The helical surface of PhaP, a polyhydroxyalkanoic acid inclusion protein from Paenibacillaceae, poses a problem of mixed chemistry: a binder must cover a long stretch of aliphatic and aromatic side chains while accommodating the charged and polar ones among them. All structures and binding effects here are computed, not measured in a laboratory.

Target sequence: MAVNKKAEKEPVAVQAANQGGASMIDTMWDGWMNGVKMVYAYQREMENLMLQTLERQKEIWEKTTENLEKVEEEMKKFLEDAKVSYQNNMKNVGGEQLGKTFEEWAQRLDEIAKRIQQLTWTPGKASLNVVNKSQEQLEVSFKNLLAQQQKTRDEVQALMDNFLQQVKMTQKGLLESLEANKNNTINMFK

Starting binder, 65 residues forming two helices joined by a loop: MNFKEELKKELEKKKKKLEKRFDELIEEIRKNIKDPFFKEAAVSIISSMKSNFSAFATEYIRFLL

Predicted complex (target, then binder):
């Protein structure tokens, strides 16, 4: 449908249309930019949740390491307490001579306890340390990736803001030119 | 009950308590670590440590008594 405008009230209607048109240009593009900012805010929130998850996993890993060290100490105490209890009983029942014989046997018990620690803890602790270092390396790499994504979003947003201002100025300039041509045409018929 | 029987009973109780400590560590890892690779690697390692402890603690008790 064609819209036909009467020229009789053109100066007042043209002023209102110019102010409404320029405001509409700003409203449309600012609305679009706010939508983009909402998407970026959502992405940032998701990234912050990922970082919180990584920090919680780090805390759990530190607690697990601490508890594993406590278990190691409990194991060492278990082996030593058992040996000492038996040695003391043999000394009390059999006197110093049986206690001295147990001292030679205690060297063999110490070798068995050393094997338990070497077979139970040394390779396990080494393997867990490799896992922990690997997780730390992935954590650092992931944080660097998120920092680069945030930097990229900031750079893109700055470019979009600049481009948006250029588009707004161009559209407002075109609107101003169109209204000036309209006024010149109207004035020619007066 | 004689000394050896009392000591064996006490050592078996302590061995089972330590085995339970390994299970508690494994459960904490399964519950709280999200990455399946690191979770299962740590569980496997600690399970192996528990199994080796149990086997050698049994031999230690038997050799002592």
């Amino acid at each position: 449908m064609a819209v036909n405008k009467k020229a009789e009230k053109e100066p007042v209607a043209v002023q209102a249309a110019n102010q409404g048109g320029a405001s509409m240009i700003d409203t449309m593009w600012d609305g679009w930019m706010n939508g983009v900012k909402m998407v970026y805010a959502y992405q940032r929130e998701m990234e912050n949740l990922m970082l919180q998850t990584l920090e919680r996993q780090k805390e759990i890993w530190e607690k697990t390491t601490e508890n594993l060290e406590k278990v190691e100490e409990e194991m060492k105490k278990f082996l030593e307490d058992a040996k000492v209890s038996y040695q003391n009983n043999m000394k009390n029942v059999g006197g110093e001579q049986l206690g001295k014989t147990f001292e030679e046997w205690a060297q063999r018990l110490d070798e068995i306890a050393k094997r338990i620690q070497q077979l139970t803890w040394t390779p396990g602790k080494a393997s867990l340390n490799v896992v922990n270092k690997s997780q730390e390396q992935l954590e650092v790499s992931f944080k660097n990736l998120l920092a680069q994504q945030q930097k990229t979003r900031d750079e893109v947003q700055a470019l979009m803001d600049n481009f948006l201002q250029q588009v707004k100025m161009t559209q407002k300039g075109l609107l101003e030119s169109l209204e000036a041509n309209k006024n010149n045409t109207i004035n020619m018929f007066k | 009950m004689n000394f050896k029987e009392e000591l064996k009973k006490e050592l078996e109780k302590k061995k089972k308590k330590l085995e339970k400590r390994f299970d508690e560590l494994i459960e904490e890892i399964r519950k709280n670590i999200k990455d399946p690779f690191f979770k299962e690697a740590a569980v496997s390692i600690i399970s192996s440590m528990k199994s080796n402890f149990s086997a050698f603690a049994t031999e230690y008790i038997r050799f002592l008594l």

Each variant is compared with the parent sequence, the best binder so far.

## Variant 1

Problem: Would L to P at position 64, ending the second helix, improve or worsen predicted binding?

Solution: Neither; it is about the same, and leucine stays. Proline gives up target Y86 and L109 and only grazes W105. New contacts elsewhere, including binder L65 with target W105, may compensate.

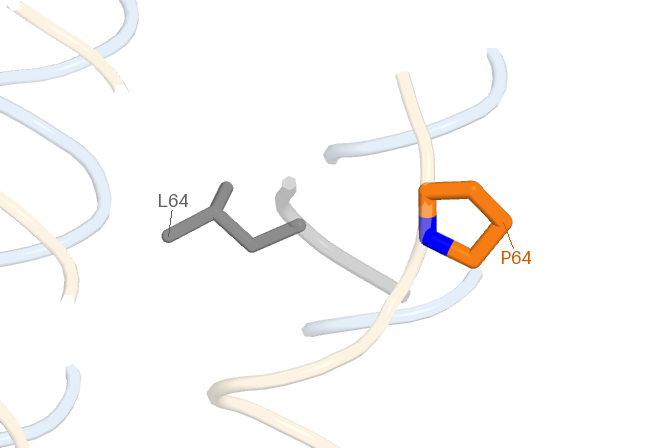
L to P at position 64, old side chain gray and new orange; target residues, blue in other close-ups, are too distant to appear. Dashes in these pictures mark polar contacts in a single prediction; the text follows the consensus of the predictions, so the two can differ.

## Variant 2

Problem: Does F to V at position 63, in the second helix, give better predicted affinity?

Solution: Yes, far better, and this becomes the parent sequence. Phenylalanine touches target W105, R108, L109 and I112, while valine keeps just L109 and I112. The smaller side chain may relieve crowding.

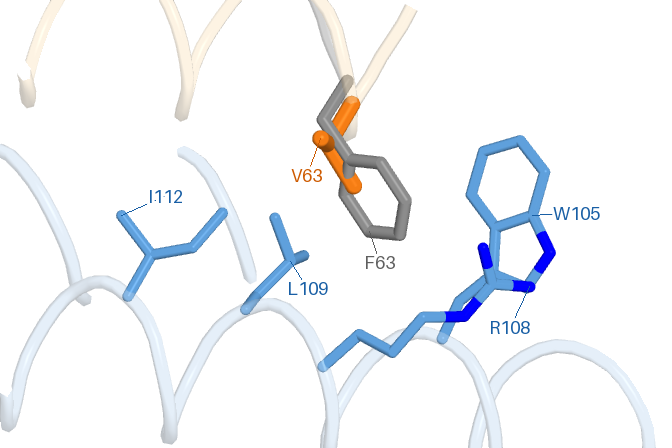
F to V at position 63, with target W105, R108, L109 and I112.

## Variant 3

Problem: Is Y to F at position 60, in the second helix, favourable or unfavourable for predicted binding?

Solution: Strongly unfavourable. Tyrosine lies against target L79, L109 and I112 and hydrogen-bonds to the L79 backbone. Without the hydroxyl, the binder cannot be placed reliably, suggesting that this bond anchors it.

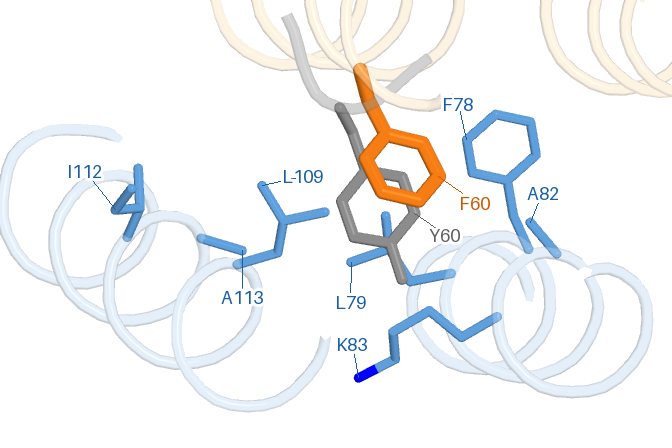
Y to F at position 60, with target L79, L109 and I112.

## Variant 4

Problem: Would F to W at position 22, in the first helix, make modelled binding better or worse?

Solution: Far worse. Both rings meet target V71 and W121, but binder L18 loses target M75 and binder I33 loses target I60. The larger indole may nudge the helix out of place.

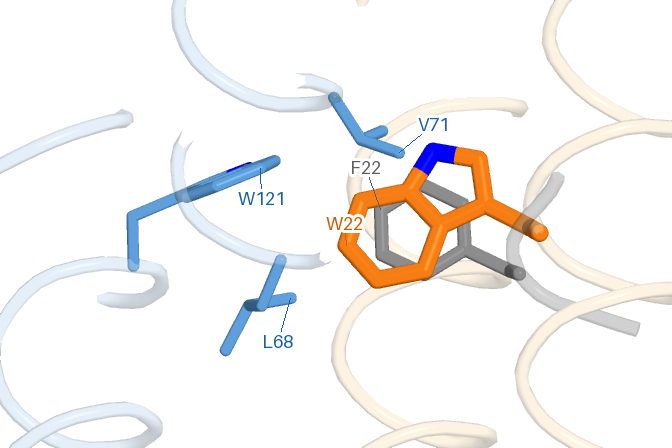
F to W at position 22, with target L68, V71 and W121.

## Variant 5

Problem: Does F to Y at position 22 raise computed affinity?

Solution: No, it falls sharply. Tyrosine keeps target V71 and W121 and adds L68, while the binder's second helix loses contacts with target L119 and T120. These nonpolar surroundings may suit a hydroxyl poorly.

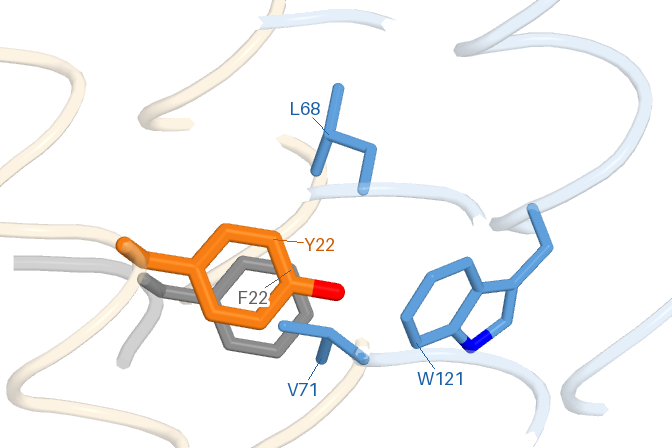
F to Y at position 22, with target L68, V71 and W121.

## Variant 6

Problem: Is L to F at position 64 predicted to help or hinder binding?

Solution: It hinders greatly. In this parent sequence, leucine meets target A82, Y86 and L109. Phenylalanine trades A82 for K83 and F102, and contacts further along the binder helix slip, possibly because the ring displaces it.

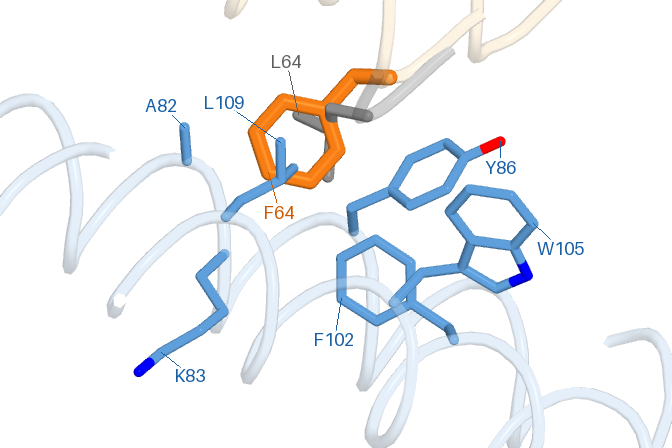
L to F at position 64, with target A82, K83, Y86, F102 and L109.

## Variant 7

Problem: Would L to W at position 64 be expected to bind better or worse than the parent sequence?

Solution: Far worse. Leucine's fit against target A82, Y86 and L109 gives way to an uncertain binding arrangement, so excess bulk is only a plausible explanation.

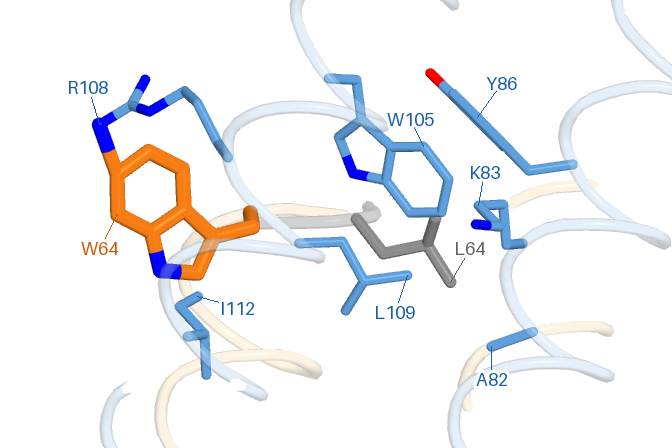
L to W at position 64, with target A82, Y86 and L109.

## Variant 8

Problem: Does combining F to M at position 3, A to T at position 42, Y to P at position 60 and L to V at position 64 improve predicted affinity?

Solution: No, it is much poorer, and no dependable complex emerges. In the parent sequence, F3 meets target Y86 and N89, A42 meets target W61, and Y60 and L64 share target L109. Proline removes the tyrosine hydrogen bond and may distort the helix, but no single mutation can be blamed.

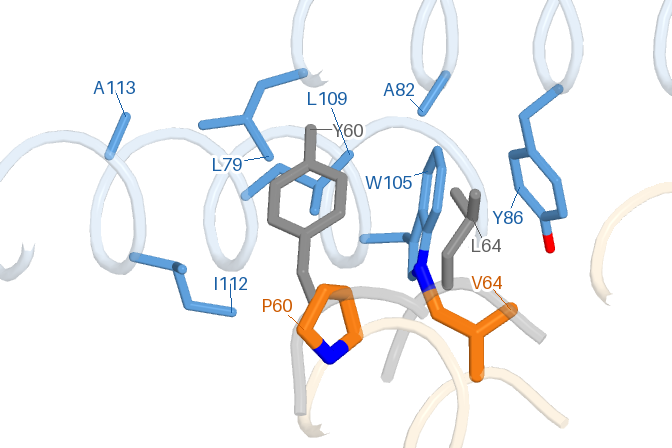
Y to P at position 60 and L to V at position 64, with target L79, Y86 and L109.

## Variant 9

Problem: Is D to A at position 35, in the loop, favourable or unfavourable for modelled binding?

Solution: Neither; it looks neutral, and aspartate stays. It only brushes target Q57, and alanine makes no lasting contact, so this side chain probably contributes little.

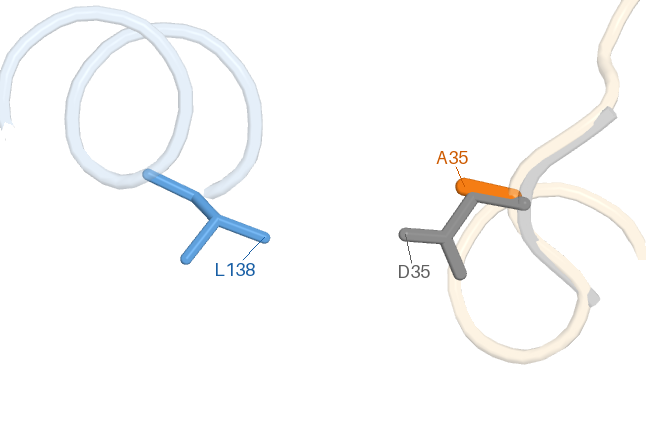
D to A at position 35, with target L138.

## Variant 10

Problem: Would F to D at position 56, in the second helix, make predicted binding better or worse?

Solution: Better, and the mutation is carried forward. Phenylalanine rests on target I116 and L119; aspartate keeps I116 and forms a salt bridge with target R115. That charge pairing may outweigh the lost nonpolar contact. Binder L64 also gains a backbone hydrogen bond to target W105, while binder K34 loses its bond to target Q57.

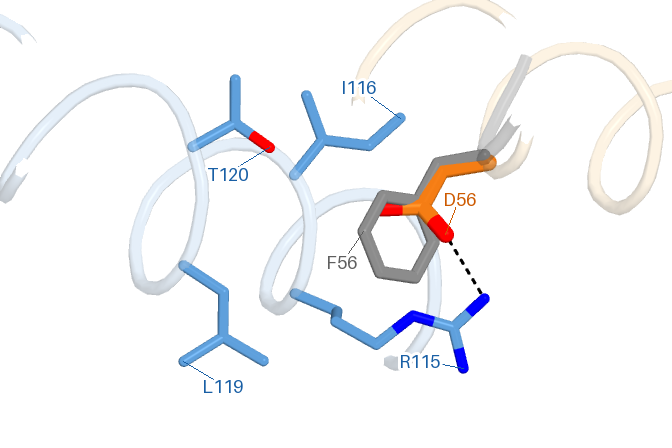
F to D at position 56, with target R115, I116 and L119.

## Variant 11

Problem: With binder D56 in place, does Y to F at position 60 improve computed affinity?

Solution: No, it is far poorer. The ring retains its neighbours and adds target F78 and A82, but cannot hydrogen-bond to the L79 backbone. Extra nonpolar contact apparently cannot replace that bond.

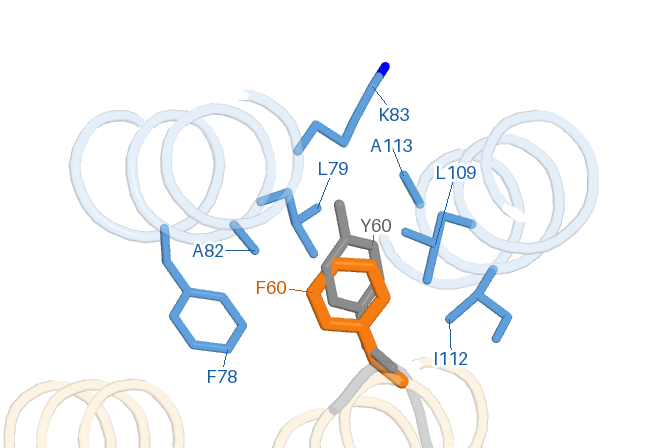
Y to F at position 60, with target F78, L79, A82, L109 and I112.

## Variant 12

Problem: In this parent sequence, is L to F at position 64 favourable or unfavourable for predicted binding?

Solution: Very unfavourable. Like leucine, phenylalanine touches target A82, Y86, W105 and L109, but the backbone hydrogen bond to W105 disappears. Binder V63 and L65 also lose contacts, again suggesting crowding.

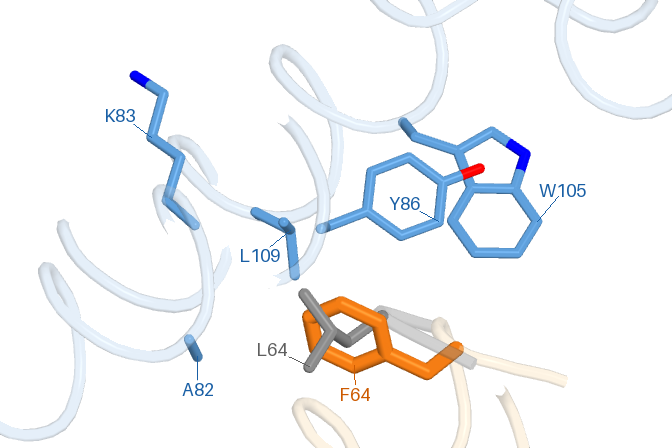
L to F at position 64, with target A82, Y86, W105 and L109.

## Variant 13

Problem: Would I to Y at position 33, in the loop, strengthen or weaken modelled binding?

Solution: Neither, so the parent sequence stands. Tyrosine keeps target I60 and W61, reaches Q57 and hydrogen-bonds to Q135. Binder I46 meanwhile loses target L128, perhaps offsetting the gain.

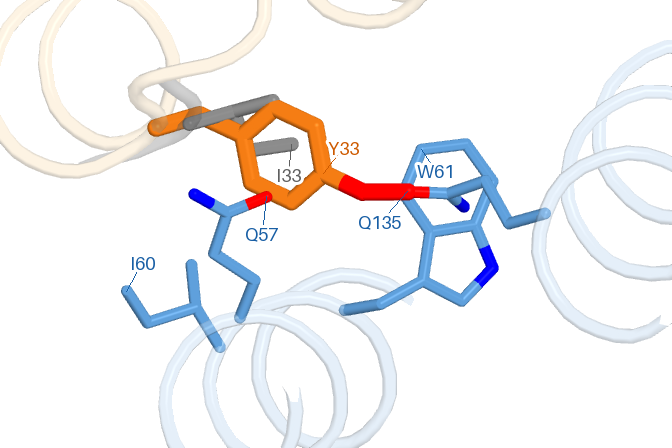
I to Y at position 33, with target Q57, I60, W61 and Q135.

## Variant 14

Problem: Do L to F at position 7, I to L at position 29, I to Y at position 33 and K to P at position 34 together give better predicted affinity?

Solution: Yes, and all are kept. In the first helix, F7 extends leucine's contact with target Y86 to A82 and S85, while L29 retains target T64. In the loop, Y33 again bonds to target Q135, and P34 settles against target T53 and Q57, which lysine only skims. Y33 alone is neutral, so the gain seems to need at least one of the other mutations.

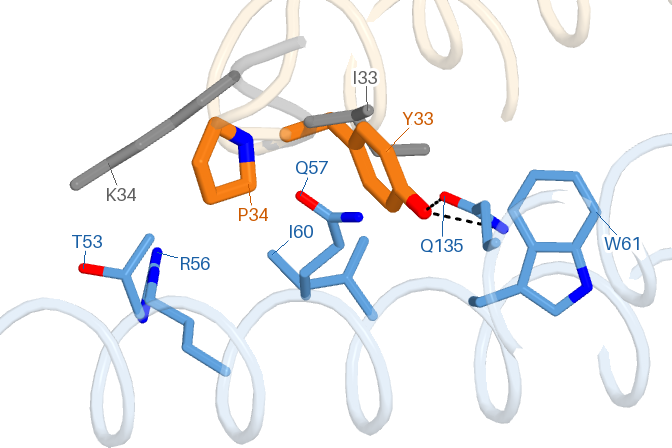
I to Y at position 33 and K to P at position 34, with target T53, Q57, W61 and Q135.

## Variant 15

Problem: Is Y to V at position 60 favourable or unfavourable for computed binding?

Solution: Unfavourable. Valine still reaches target L109 and I112 but loses both the contact and the hydrogen bond with L79, consistent with an anchoring role for tyrosine.

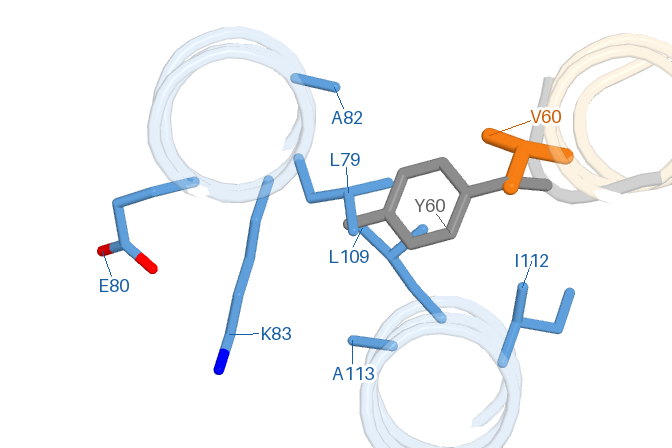
Y to V at position 60, with target L79, L109 and I112.

## What the predictions favour

Variant 14 is the best overall, with far better predicted binding than the start. It carries F7, L29, Y33, P34, D56 and V63.

Final sequence: MNFKEEFKKELEKKKKKLEKRFDELIEELRKNYPDPFFKEAAVSIISSMKSNFSADATEYIRVLL

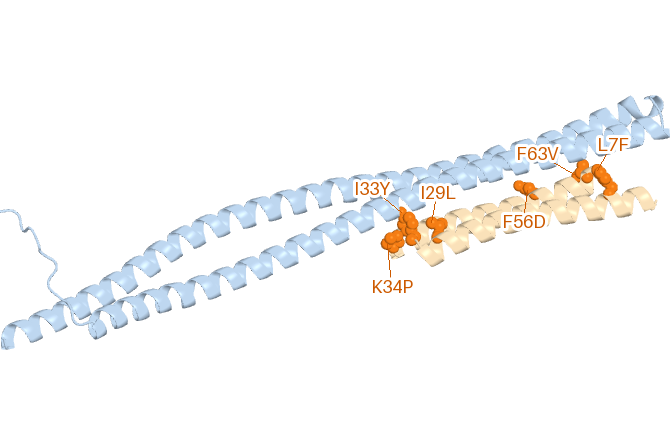
The final complex, target pale blue and binder pale orange, with side chains changed from the start as orange spheres.

The predictions favour a long nonpolar binder face, including F3, F7, L18, F22, F38, I45 and M49, supported by salt bridges from binder R21 to target E74 and from binder D56 and E59 to target R115. Many of these positions are never varied alone, and F7, L29, Y33 and P34 are supported only as a group.

The clearest preferences in the binder are tyrosine at 60 for its bond to the target backbone, compact valine at 63, aspartate at 56 and phenylalanine at 22. For better predicted binding, avoid removing the hydroxyl at 60, placing larger or more polar rings at 22, or replacing leucine at 64 with a bulky aromatic.